# Minibinder design against a Streptomyces acyl carrier protein

The target is an acyl carrier protein from Streptomyces.

Target sequence: MTDTTTALDAALVPDVIGKLVHCLAPAKRDITPTTRFISDLAYHSLAMAELGYIVEDLFELDALPYEQTMGLETVQDIVELIQKHLEAGEGTMPTAEQVQMALAPHGGDWPLAG

Starting binder: SGPISRDMKRIFRELAKAYPPEFVNRLKRRHDRLIDQLKEAGEAGDEVRFHKVLRKIVKSYQILKARVAELQ

Predicted complex (target, then binder):
């Protein structure tokens, strides 16, 4: 059993983000690194803002500059943004429990045992 | 300008005209949670958390206010 109070491995950022982006998406599609928020998933500007809020809250980032979020086109773009902040010592990886709590309001699930 | 809380009520009312109710309600719930977190940090004397939460509230207000202005 994986300890749900231990921060997840940073290698899991793509998996966490993939689940989150899918759960929030107005149009449901399989998620790949090149999946586009607007044309593939039908995110409107306020849905993009909500994604940003959840990411900030989940990874314990300070409020991200508006212009950083406006340039995000694909799933990989937001993955790389988060990885860059974590590598700079900004923010922290969430625990499995924190990811599950972030996904649950949107109908998502994160395996707590794994 | 009046208190943020009064203007946020107007903002959510206006957003509800253009967005699905479930979506607007998620934004409302987050705002309410941030307000509770701000009060808790203030009561605990946790200045670092207080200011971090305050920055989130201010950013959310500015973004949502701008989106309402775009609807007009």
């Amino acid at each position: 059993m994986t300890d749900t109070t231990t921060a997840l491995d940073a290698a899991l950022v793509p998996d966490v983000i993939g689940k989150l982006v899918h759960c929030l998406a107005p149009a449901k599609r399989d998620i790949t690194p090149t999946t586009r928020f607007i044309s593939d998933l039908a995110y409107h500007s306020l849905a993009m803002a909500e994604l940003g809020y959840i990411v900030e809250d989940l990874f314990e980032l300070d409020a991200l500059p508006y212009e950083q979020t406006m340039g995000l086109e694909t799933v990989q773009d937001i993955v790389e943004l988060i990885q860059k902040h974590l590598e700079a010592g900004e923010g922290t990886m969430p625990t499995a429990e924190q990811v599950q709590m972030a996904l649950a309001p949107h109908g998502g699930d994160w395996p707590l045992a794994g | 300008s009046g208190p943020i809380s009064r203007d946020m009520k107007r903002i959510f009312r206006e957003l509800a005209k253009a967005y699905p109710p479930e979506f607007v309600n998620r934004l409302k719930r987050r705002h309410d949670r941030l307000i509770d977190q701000l009060k808790e940090a203030g009561e605990a004397g946790d200045e670092v958390r207080f200011h971090k939460v305050l920055r989130k509230i201010v950013k959310s207000y500015q973004i949502l206010k701008a989106r309402v202005a775009e609807l007009q």

All structures and outcomes here are computed predictions, and real binding may differ.

## Binder helices 2 and 3

The first trial changed binder helix 2, F to Y at position 23 and L to R at position 27, and predicted binding was much weaker. F23 had rested against target H44, L46, A47 and E50, and L27 against target L46, E50 and Y53. The variant could not be placed reliably, perhaps because polar groups suited this partly greasy surface poorly.

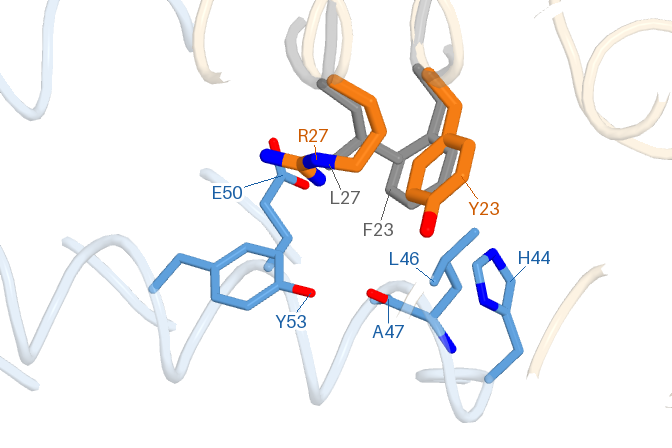
F to Y at position 23 and L to R at position 27, overlaid on the earlier pose near target L46, E50 and Y53, with old side chains gray, new ones orange and target residues blue. Here and below, any dashes link polar atoms that lie close in one sampled model; the text follows the consensus of the predictions, so the two can differ.

In helix 3, R to P at position 55 with L to W at position 64 came out far behind the starting design in the prediction. W64 kept the contact with target L46 and added Y53, but the salt bridge from position 55 to target D62 disappeared. Proline may also have disturbed the helix.

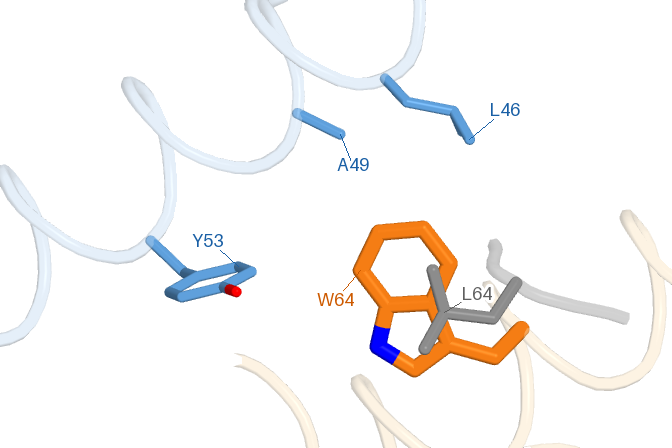
L to W at position 64, with target L46, A49 and Y53.

R to V at position 30 with K to Y at position 52 was predicted to be strongly deleterious. R30 had touched target Y53 and paired with D57, while K52 had hydrogen-bonded to the backbone of target E60. No dependable pose remained, plausibly because two positive charges facing an acidic surface were gone.

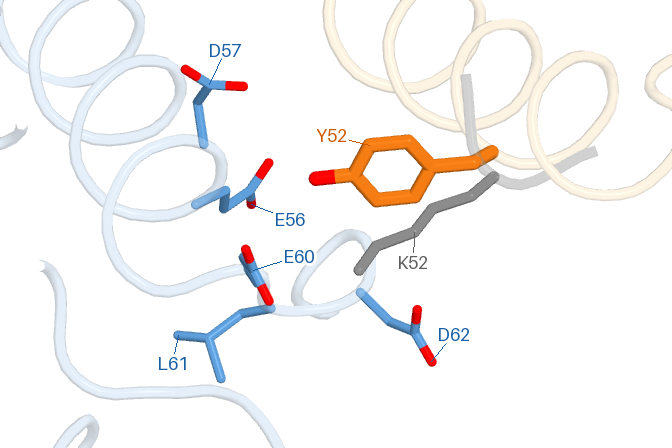
K to Y at position 52, with target D57, E60 and D62.

Predicted binding also fell sharply with R to Y at position 26, K to S at position 59 and S to L at position 60. The original residues had supplied salt bridges to target E50 and E56 and a contact with target Y53, respectively. The new complex was too uncertain to interpret, though lost charge pairing is again a reasonable suspect.

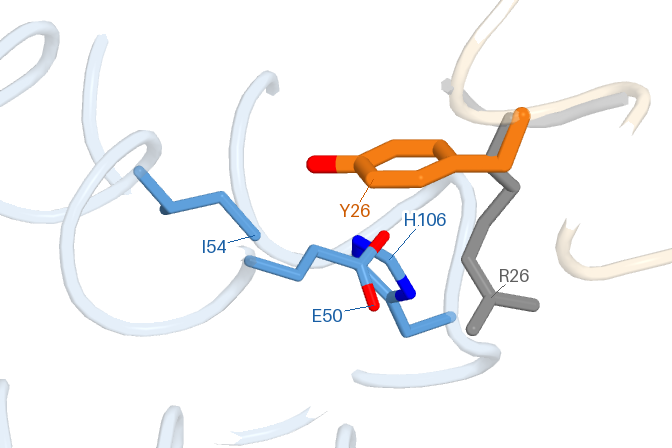
R to Y at position 26, overlaid on the earlier pose near target E50 and H106.

## Helix 3 and target S45

K to R at position 52 with R to M at position 67 gave stronger predicted binding, and this design became the current lead. R52 exchanged the backbone hydrogen bond for a salt bridge with target D62. M67, also in helix 3, lost the hydrogen bond to target S45 but still lay against S45 and L46. The new charge pair may have helped, although neither edit was tested alone.

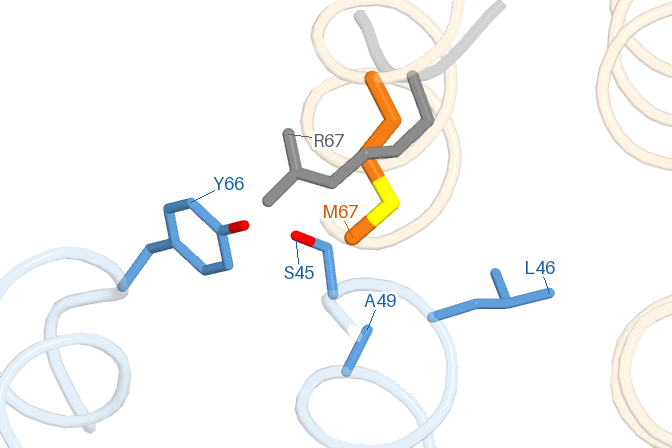
R to M at position 67, with target S45 and L46.

K to L at position 59 with M to Q at position 67 fell far behind the current lead in the prediction. Q67 restored a hydrogen bond to target S45. However, L59 only touched target A63, whereas lysine had paired with target E56 and bonded to the backbone of target L64. Leucine can do neither, which may explain the drop.

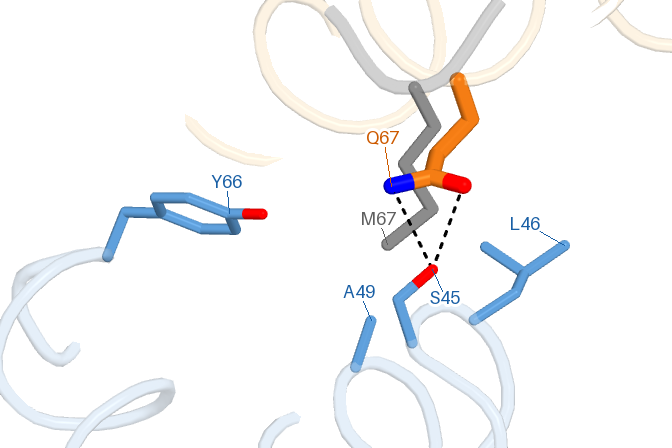
M to Q at position 67, with target S45 and L46.

I to V at position 63 with M back to R at position 67 was predicted to be beneficial, and both edits joined R52 in the current lead. The smaller V63, in helix 3, kept target Y66 but lost Y53. R67 regained its hydrogen bond to target S45, and binder R30 gained a salt bridge with target E56. These polar contacts may have outweighed the reduced packing.

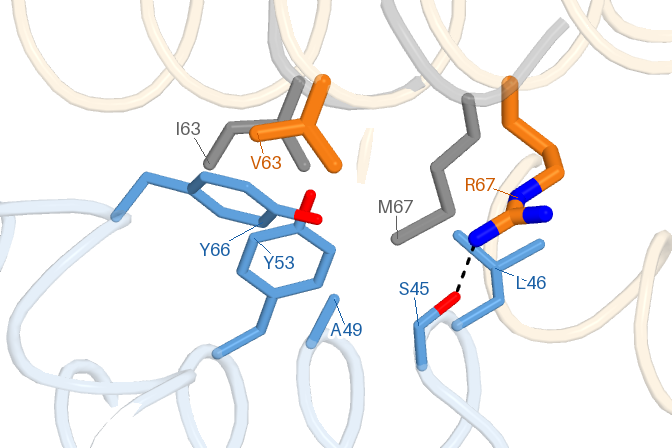
M to R at position 67 and I to V at position 63, with target S45, Y53 and Y66.

## Around target E50 and Y53

P to K at position 3 with F to L at position 23 was neutral in the prediction and was not kept. Position 3, in helix 1, made no lasting target contact either way. L23 lost target A47 but retained L46 and E50, suggesting that an aromatic ring was unnecessary there.

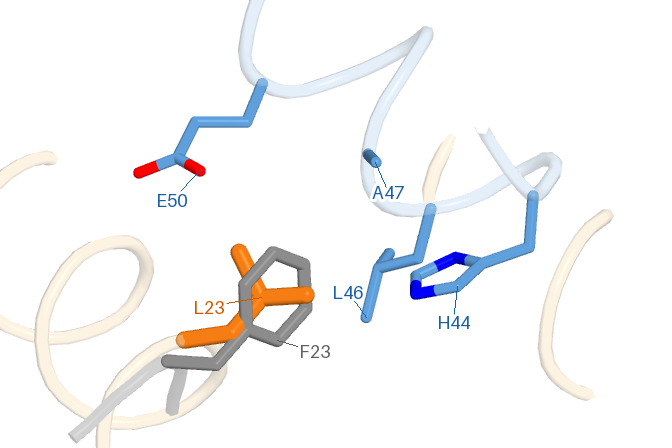
F to L at position 23, with target L46, A47 and E50.

With K to R at position 17 and L to I at position 27, predicted binding was far weaker. Position 17, in helix 1, stayed off the interface. I27 touched target L46 instead of Y53, and binder F23 lost target L46 and E50. Isoleucine branches closer to the backbone than leucine, so side-chain shape may have mattered.

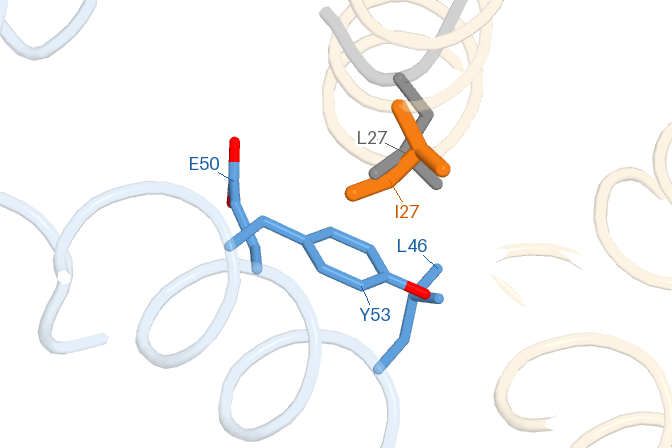
L to I at position 27, with target L46, E50 and Y53.

K to R at position 56 with S to D at position 60, both in helix 3, was predicted to be highly deleterious. R56 preserved the salt bridge to target D57 and the bond to the backbone of target L61. S60 had only grazed target Y53, and D60 made no persistent contact. An added negative charge near this acidic face was possibly unfavorable.

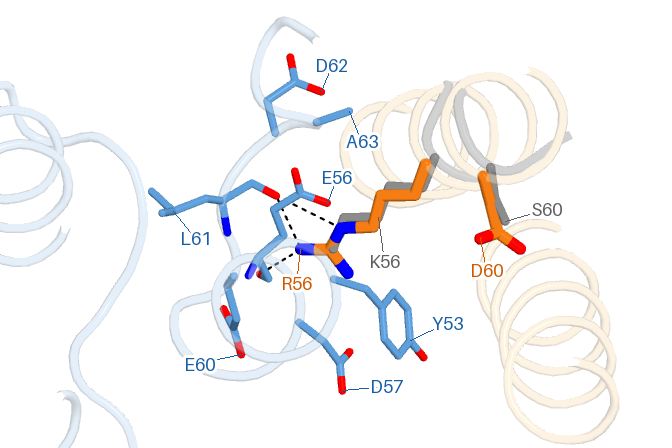
K to R at position 56 and S to D at position 60, with target Y53, E56, D57 and L61.

R to M at position 26, R to K at position 30 and L to A at position 64 together came out far behind in the prediction. The arginines had paired with target E50, E56 and D57, and the leucine had touched target L46. No reliable placement emerged. Methionine cannot form a salt bridge, and lysine may bridge two acids less readily than arginine.

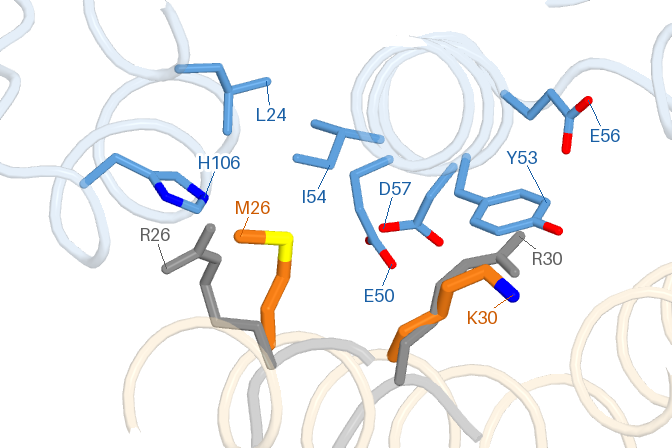
R to M at position 26 and R to K at position 30, with target E50, E56 and D57.

L to E at position 27 with R to K at position 67 greatly weakened predicted binding. L27 had leaned on target Y53, and R67 had hydrogen-bonded to target S45. The variant's pose was uncertain, but glutamate would have put negative charge near target E50.

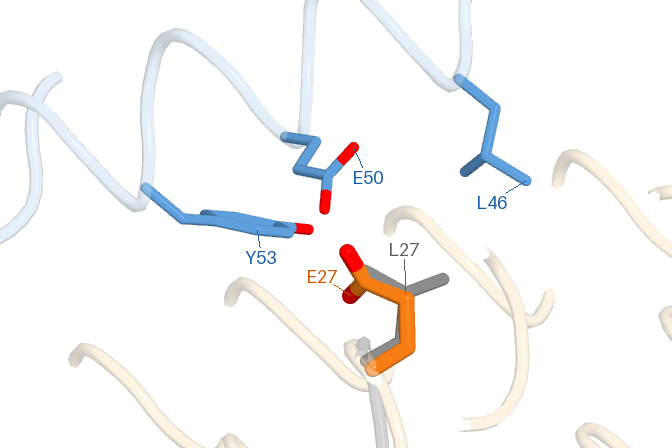
L to E at position 27, with target E50 and Y53.

L to D at position 27 with R to G at position 67 likewise came out far behind in the prediction. Here the model did show D27 close to target E50, where the like charges would be expected to repel. Glycine also gave up the side-chain hydrogen bond to target S45.

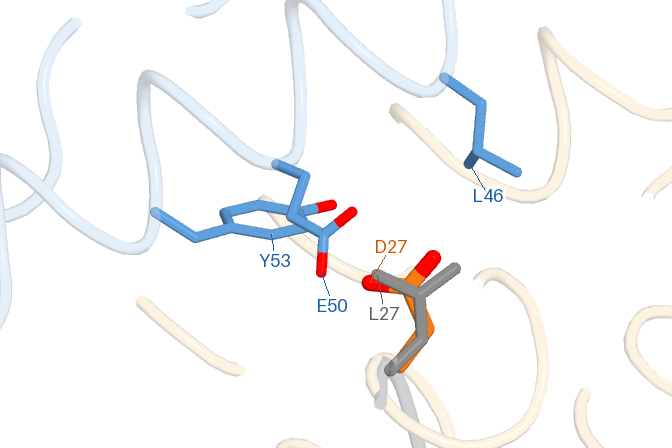
L to D at position 27, with target E50 and Y53.

## The patch around target L46

F to L at position 23, K to E at position 39 and L to G at position 64 strengthened predicted binding, and all three entered the current lead. L23 again touched target L46 and E50, position 39 in helix 2 remained off the interface, and position 64 lost target L46. Meanwhile, binder L27 gained target E50, and binder K59 and V63 gained target Y53. Removing bulk may have let the helices settle closer, but the edits' separate contributions are unknown.

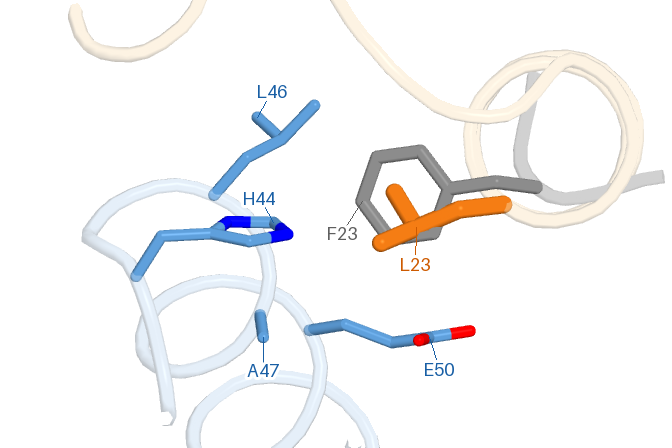
F to L at position 23, with target L46, A47 and E50.

L to F at position 27, R to E at position 55 and R to M at position 67 were predicted to be strongly deleterious together. F27 kept only target Y53, losing L46 and E50. E55 could not pair with target D62, although binder R52 now did. M67 lost hydrogen bonds to target S45 and Y66, but methionine had appeared in an earlier improvement, so it may not have been the main problem.

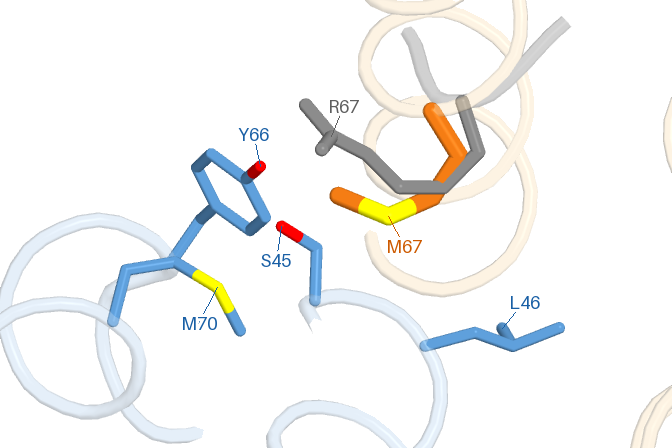
R to M at position 67, with target S45, L46 and Y66.

Predicted binding was much weaker with Y to I at position 19 and L to Y at position 27. Y19, in the loop after helix 1, had covered target H44 and L46, whereas I19 only brushed L46. Y27 lost target E50, and binder L23 lost target L46, suggesting a poorer fit across the patch.

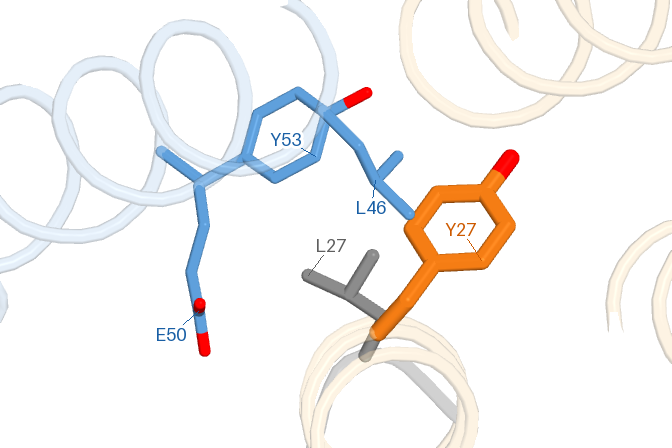
L to Y at position 27, with target L46, E50 and Y53.

L to W at position 15 with R to F at position 67 finished far behind in the prediction. W15, in helix 1, still touched target L46. F67 added target A49 but could not hydrogen-bond to S45 or Y66, and binder V63 lost target Y53. Two large rings may have crowded this end of the interface.

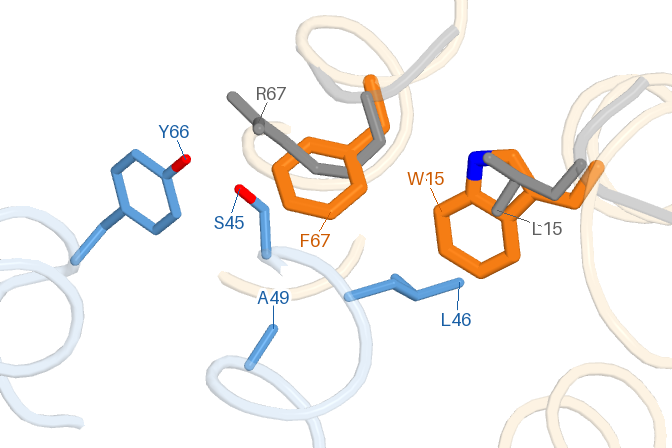
R to F at position 67 and L to W at position 15, with target S45, L46, A49 and Y66.

R to F at position 30 with R to L at position 67 gave weaker predicted binding. F30 still met target Y53 and L67 still met target S45 and L46, but both arginines' polar contacts vanished, as did the salt bridge from binder K56 to target D57. Nonpolar contact apparently did not compensate.

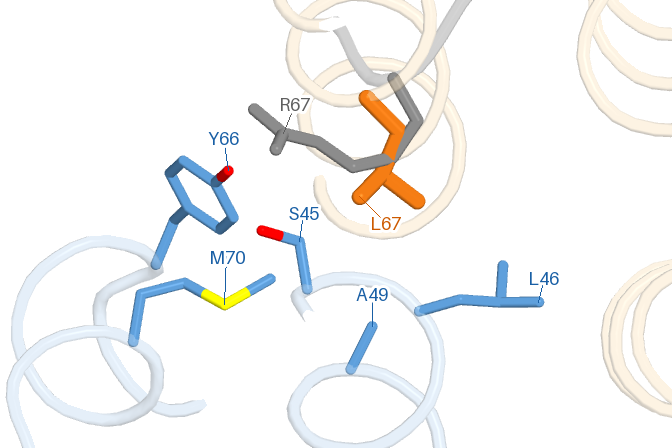
R to L at position 67, with target S45, L46 and Y66.

## What this target wants

The best design carried L23, E39, R52, V63 and G64. Its predicted binding was far stronger than that of the starting design, with a confidently modelled interface.

Final binder: SGPISRDMKRIFRELAKAYPPELVNRLKRRHDRLIDQLEEAGEAGDEVRFHRVLRKIVKSYQVGKARVAELQ

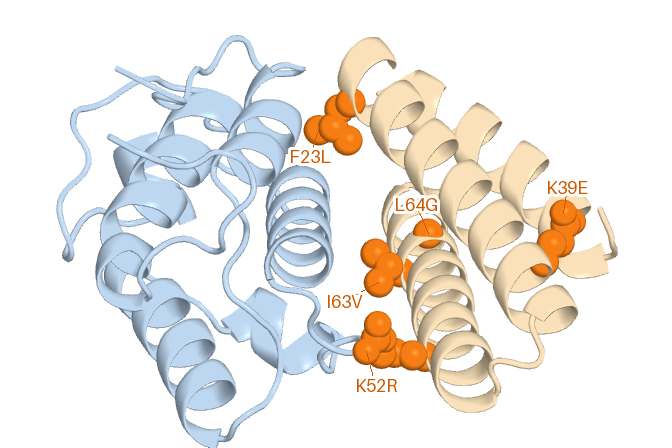
The final complex, with the target pale blue, the binder pale orange and side chains that differ from the start as orange spheres.

The predictions favor a snug nonpolar center. Binder L15, Y19, L23 and L27 surrounded target L46, while binder L27 and V63 met target Y53. Position 23 accepted leucine or phenylalanine, and position 64 needed no side chain in the final context. Every design that replaced L27 fared much worse, though each also carried other edits.

Around that center, the predictions favor long, positive side chains: binder R26 for target E50, R30 for E56 and D57, R55 for D62, K56 for D57, and K59 for E56. Arginine at position 67 added hydrogen bonds to target S45 and Y66, although methionine was tolerated in one setting.

They argue against removing those salt bridges, placing acids at positions 27, 55 or 60, and adding bulky rings at positions 15, 27 or 64. Because edits always came in groups, these preferences are inferences from the overall pattern.